Researcher: Which surface does this nanobody cover on its target, a DUF1822 family protein from Cyanophyceae?

Target: MILVVAFTPENDKEMNMLVEVRPTSGQIYLPPNLQLMALDEEGAVLMEAQTRSSNNFIQLQFSGFPGECFTVKVALGNISVSENFVI

Starting binder: QVQLQESGGGLVQAGGSLRLSCAASGSTFSINAMGWYRQAPGKEREFVATISRGGLKFYADSVKGRFTISRDNAKNTVYLQMNSLKPEDTAVYYCAVLALLRGRGGKPSDYWGQGTQVTVSS

Predicted structure:
Amino acid sequence: MILVVAFTPENDKEMNMLVEVRPTSGQIYLPPNLQLMALDEEGAVLMEAQTRSSNNFIQLQFSGFPGECFTVKVALGNISVSENFVI
Amino acid sequence: QVQLQESGGGLVQAGGSLRLSCAASGSTFSINAMGWYRQAPGKEREFVATISRGGLKFYADSVKGRFTISRDNAKNTVYLQMNSLKPEDTAVYYCAVLALLRGRGGKPSDYWGQGTQVTVSS
Repeated sequence: MILVVAFTPENDKEMNMLVEVRPTSGQIYLPPNLQLMALDEEGAVLMEAQTRSSNNFIQLQFSGFPGECFTVKVALGNISVSENFVI
Repeated sequence: QVQLQESGGGLVQAGGSLRLSCAASGSTFSINAMGWYRQAPGKEREFVATISRGGLKFYADSVKGRFTISRDNAKNTVYLQMNSLKPEDTAVYYCAVLALLRGRGGKPSDYWGQGTQVTVSS
């Protein structure tokens, strides 16, 4: 699986974030029940998406101000990976 | 204990606007991230928007570009500006403190306000 995180300006004060999970090269679909989460510094889940049987990708989109922190968590069954970001 | 008080709902024609407010009282130390959820008749409660303490804003795809979430931390209040309203936006809108939704067992009433009805006519 491939995690893509992109930052683009929304306006002169805010940034848009796109967080997307894609299949590895040669695969069409993600596994079912894959969770993608965005969390704040206290661990609260701010937004999440979950795959079903036929997802080519899943994604979260959100906005915020430079200097703010968030965590991306990707989970499947017993395995999870987290990455921290600063805007 | 935290109490949440939603206001600003009502009846509006399609294409119209409403602004919802949610004031939190009780414990100021527990209020970090806030969210709006909605429940239409016969459906499960669904995510609308969340805002972190620092101002990260998240929206459901169905409302992005039309709804804006904001907060006033000094007043412990979160707002939902709803523009370009559609009949499918008709629901009871609930405010929530996100940490309480994840960190506490208990009744749903411990996590949510009473809700405010939004009705969009065609």

Modeller: It covers strands and adjoining loops, where the target's hydrophobic A38, L46, M47 and F62 lie alongside acidic E14, E42 and E68. The binder's CDR2 supplies most contacts. Numbering is sequential along each chain, not an antibody scheme. All structures and binding effects here are computed predictions, not laboratory measurements.

Researcher: With the starting binder as the reference, what does F58->M in CDR2 do?

Modeller: Predicted binding is weaker. F58 rests against the target's A38, L46, M47 and F62, and the methionine design cannot be placed reliably. A flexible chain probably covers that patch less well than a ring.

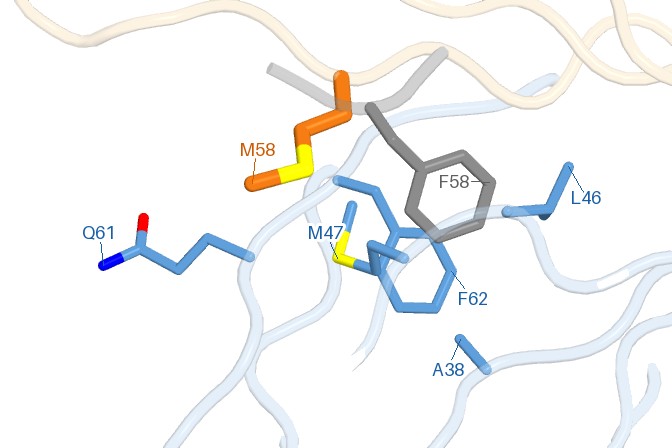
F58->M by target A38, L46, M47, Q61 and F62, with the old side chain gray, the new orange and target residues blue. In every panel, a dashed line is a polar contact in that particular model; the text follows the consensus of the predictions, so the two can differ.

Researcher: And G54->S with F58->L?

Modeller: The predicted effect is negative, and the pose uncertain. G54 only grazes target E68, while leucine removes the ring at 58. Either swap could be responsible.

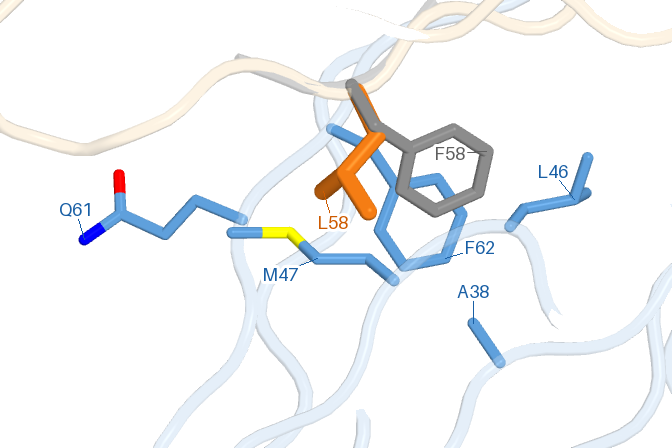
F58->L, overlaid on the earlier pose, by target A38, L46, M47 and F62.

Researcher: What about L100->A in CDR3?

Modeller: Predicted binding is stronger, and this becomes the reference. Leucine has no consistent contact, whereas alanine lies against target E42 and G43. The smaller side chain may let the loop approach more closely.

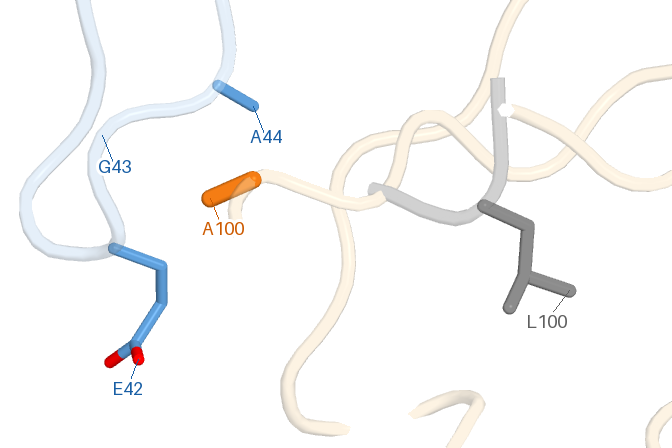
L100->A by target E42, G43 and A44, with the old binder overlaid on the new pose.

Researcher: How does R53->Y with G55->V fare?

Modeller: It is less likely to bind, by the model. In the reference, R53 forms a salt bridge with target E42, and the G55 backbone hydrogen-bonds to target E68. The new pose is unresolved, but tyrosine cannot supply that charge, which may contribute.

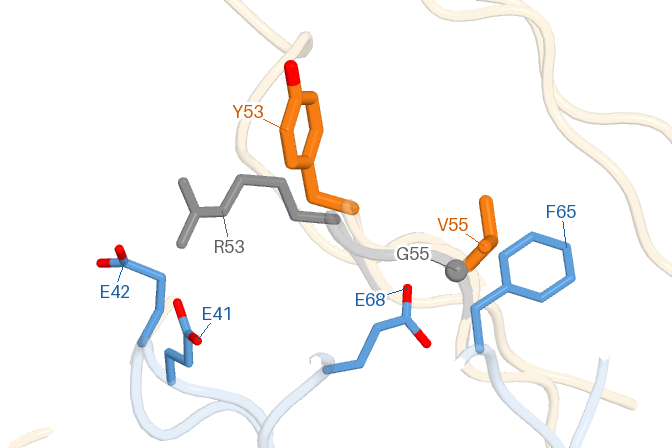
R53->Y and G55->V by target E41, E42, F65 and E68.

Researcher: L56->E with S109->Q?

Modeller: Predicted binding is much weaker, with no dependable placement. L56 sits against target L46 and F62, while S109 in CDR3 has no lasting contact. I suspect the acid introduced beside hydrophobic residues, though the swaps are not separated.

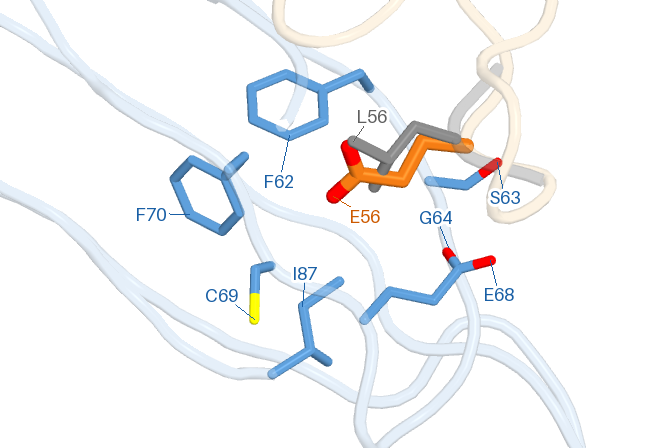
L56->E, overlaid on the earlier pose, by target F62, E68, F70 and I87.

Researcher: What of G54->Y with G55->Y?

Modeller: The pair is predicted to be strongly deleterious. G54 skims target F65 and E68, and G55 bonds to E68 through its backbone. Two adjacent rings may crowd or reshape the loop, but there is no trustworthy pose to confirm that.

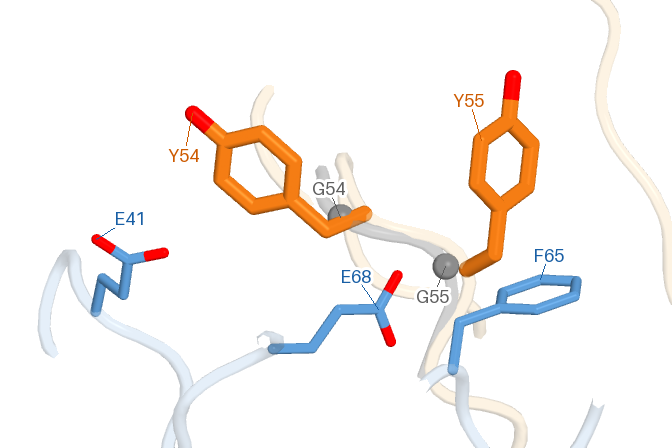
G54->Y and G55->Y by target E41, F65 and E68.

Researcher: And G54->N with L98->V?

Modeller: This design is far less likely to bind, by the model, and its position is unclear. G54 brushes target F65 and E68, and L98 in CDR3 brushes target A44 and V45. Such light contacts do not explain so large a loss.

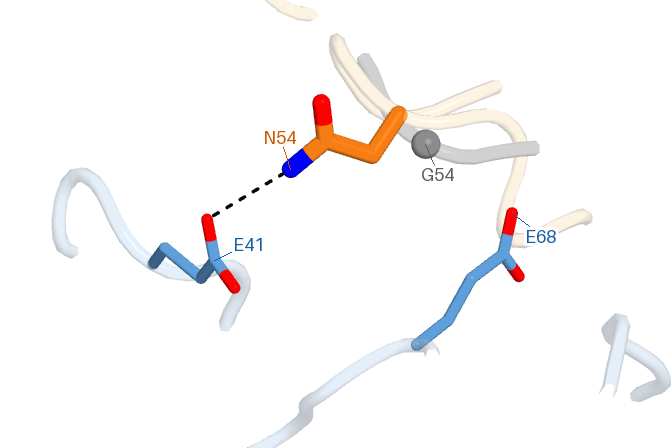
G54->N by target E41 and E68.

Researcher: What happens with G55->Y and D110->N?

Modeller: Predicted binding is much stronger, and both swaps join the reference. Y55 trades the backbone bond to target E68 for packing against F65, and binder L101 gains contact with target K73. CDR3 position 110 has no regular contact before or after. Ring packing may help, as may losing an acid when facing an acidic site, but neither is isolated. Since Y55 is accommodated here, suspicion in the double-tyrosine design shifts toward Y54.

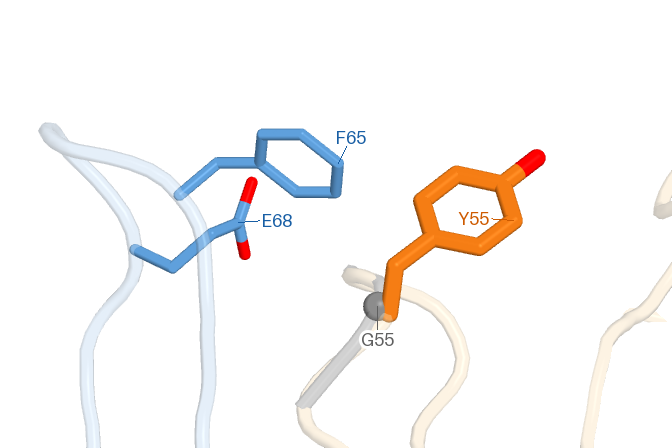
G55->Y by target F65 and E68.

Researcher: How about A33->H in CDR1 with Y59->L in CDR2?

Modeller: The predicted effect is strongly negative. H33 presses against target A44 and L46, which alanine only grazes, and binder N32 gains a hydrogen bond to target E42. However, position 59 and framework F47 lose contact with target M47, and binder T50 and L101 lose their bonds to the backbone of target L46 and G43. The local gains seem to come at the expense of the wider fit.

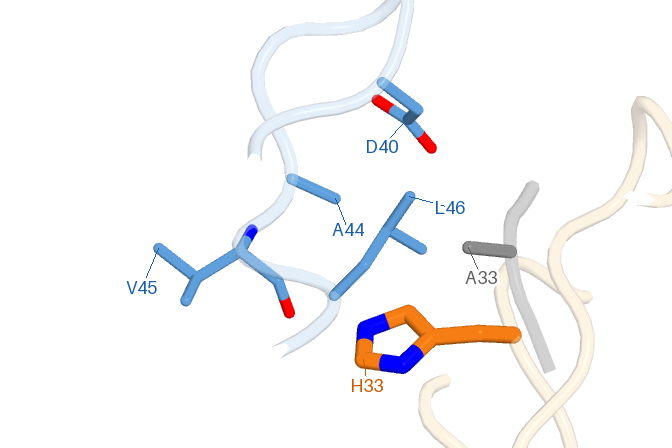
A33->H by target D40, A44, V45 and L46.

Researcher: F58->L with L101->N?

Modeller: Predicted binding is far weaker. L58 keeps target L46, M47 and F62 but no longer reaches A38. L101 has a backbone bond to target G43 and lies against V45 and K73, whereas N101 merely brushes G43. Both sites lose hydrophobic contact, so both may contribute.

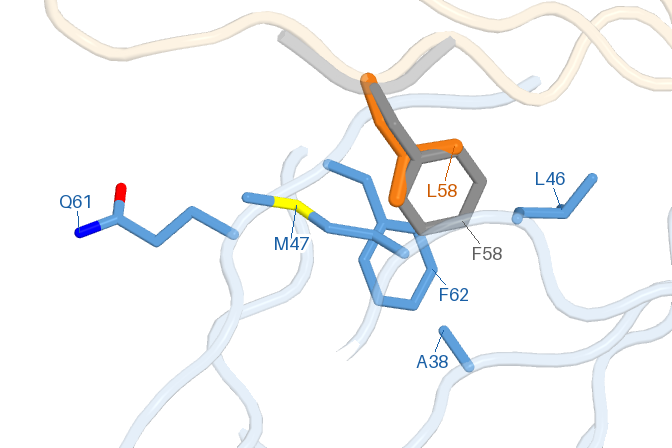
F58->L by target A38, L46, M47 and F62.

Researcher: What does S52->I do alone?

Modeller: It is predicted to be highly deleterious. S52 nestles against target L46, and the isoleucine design finds no reliable position. A hydrophobic partner might seem to suit leucine, but there may be no room for a branched one.

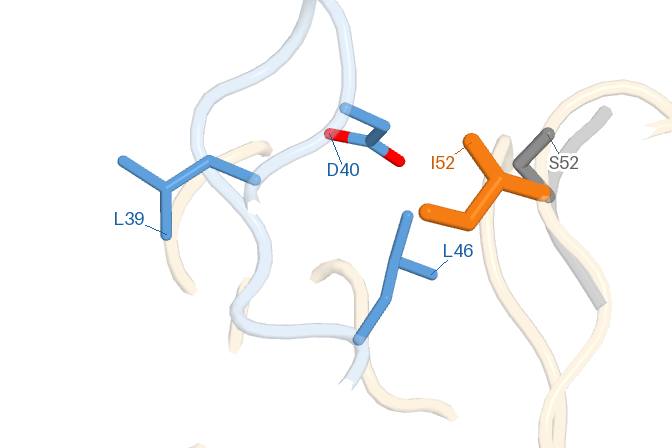
S52->I, overlaid on the earlier pose, by target L39, D40 and L46.

Researcher: And G54->D with L56->Q?

Modeller: By the model, binding is much less likely, and the pose is uncertain. Aspartate puts an acid where G54 skims target F65 and E68, and glutamine replaces the leucine lying against target F62. Repulsion and lost hydrophobic packing are both plausible.

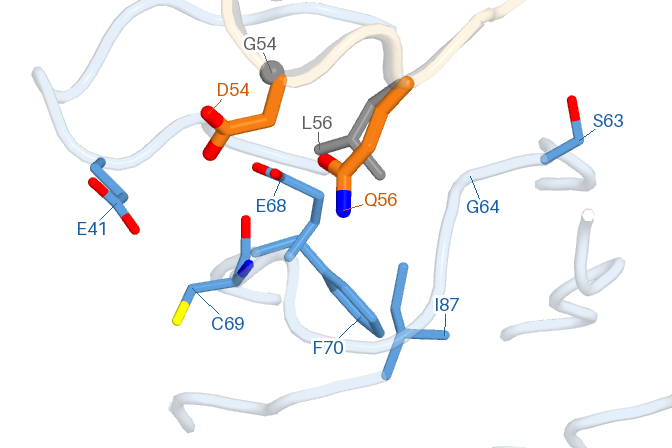
G54->D and L56->Q, overlaid on the earlier pose, by target E41, E68, F70 and I87.

Researcher: What about Y55->H?

Modeller: It is predicted to be about neutral, so the reference keeps tyrosine. Histidine still meets target F65 and regains the backbone bond to E68, while binder T50 and L56 add packing against target L46 and E68, respectively. Either ring seems to serve, and the extra contacts bring no clear gain.

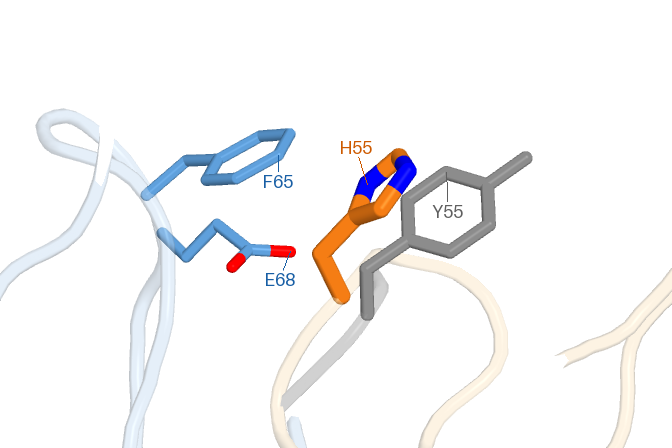
Y55->H by target F65 and E68.

Researcher: How does T50->L with L101->D fare?

Modeller: The predicted effect is strongly positive, and this becomes the reference. In CDR2, L50 packs against target L46, replacing threonine's hydrogen bond to its backbone. D101 gives up the contacts with target G43, V45 and K73, while binder N32 gains hydrogen bonds to target D40 and E42 and contact with A44. Leucine packing and a better seated CDR1 may outweigh the losses, but neither swap can be credited alone.

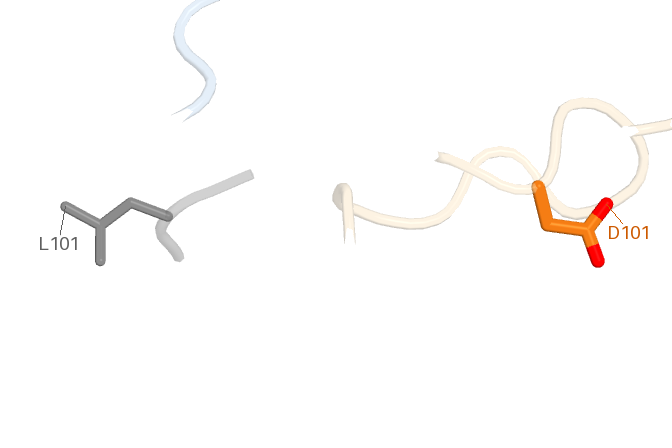
L101->D, with the old binder overlaid on the new pose and no target residue near enough to draw.

Researcher: F58->Y with L98->F?

Modeller: Predicted binding is much weaker, without a credible pose. Tyrosine adds a hydroxyl where F58 meets the target's hydrophobic patch, and phenylalanine adds bulk where L98 grazes target A44, V45 and L46. Either might spoil the fit.

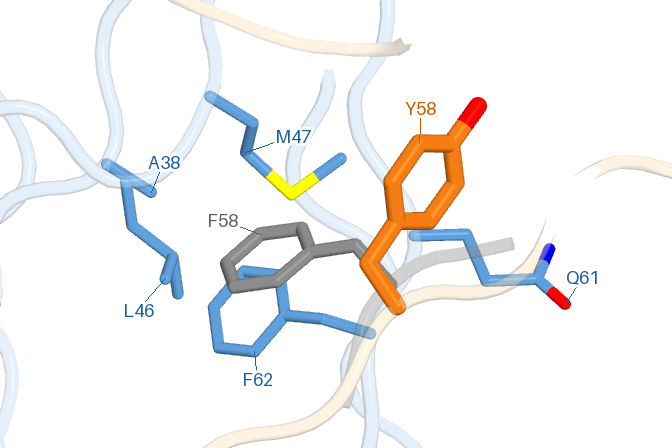
F58->Y by target A38, L46, M47 and F62.

Researcher: And L50->P?

Modeller: That swap is predicted to be strongly deleterious. Proline hardly reaches target L46, and binder N32 loses target D40, E42 and A44. New contacts from binder S52, L56 and A100 to target D40, L46 and G43 do not compensate. Proline may also distort the backbone.

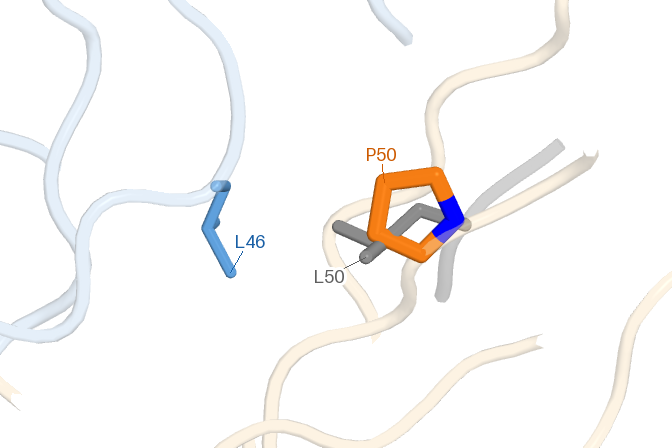
L50->P by target L46.

Researcher: Which design is best overall?

Modeller: The one carrying T50->L, G55->Y, L100->A, L101->D and D110->N. Its predicted binding is far stronger than the starting binder's, and its interface is confidently modelled.

Final binder: QVQLQESGGGLVQAGGSLRLSCAASGSTFSINAMGWYRQAPGKEREFVALISRGYLKFYADSVKGRFTISRDNAKNTVYLQMNSLKPEDTAVYYCAVLAADRGRGGKPSNYWGQGTQVTVSS

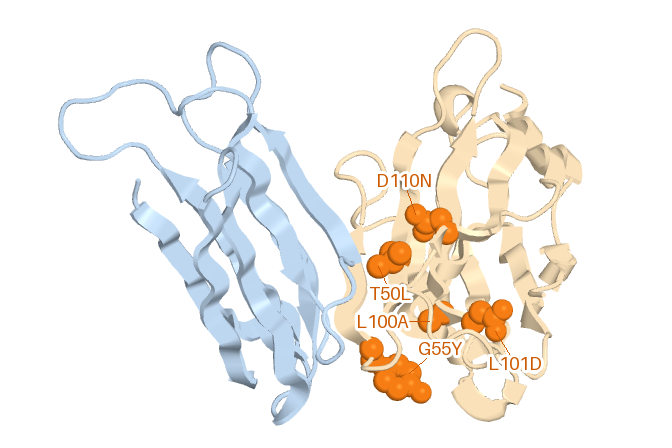
The final complex, with the target pale blue, the binder pale orange and side chains differing from the start as orange spheres.

Researcher: What does this target want from a binder?

Modeller: The predictions favor a hydrophobic center. Binder F58 covers target A38, L46, M47 and F62, supported by L50 and a small S52 against L46, F47 against M47, and L56 against F62. Tyrosine or histidine at 55 meets target F65.

Around that center they favor polar partners. Binder R53 and K57 pair with target E42 and E14, and K57 also bonds backbone to backbone with target S63. Binder N32 hydrogen-bonds to target D40 and E42, and binder K64 to target Q61. In CDR3, alanine is preferred to leucine at 100, and P108 rests against target A44.

The predictions disfavor methionine at 58, isoleucine at 52 and proline at 50. With less certainty, because the evidence comes from paired swaps, they also argue for keeping G54, R53 and L98, and against a polar residue at 56 or leucine or tyrosine at 58.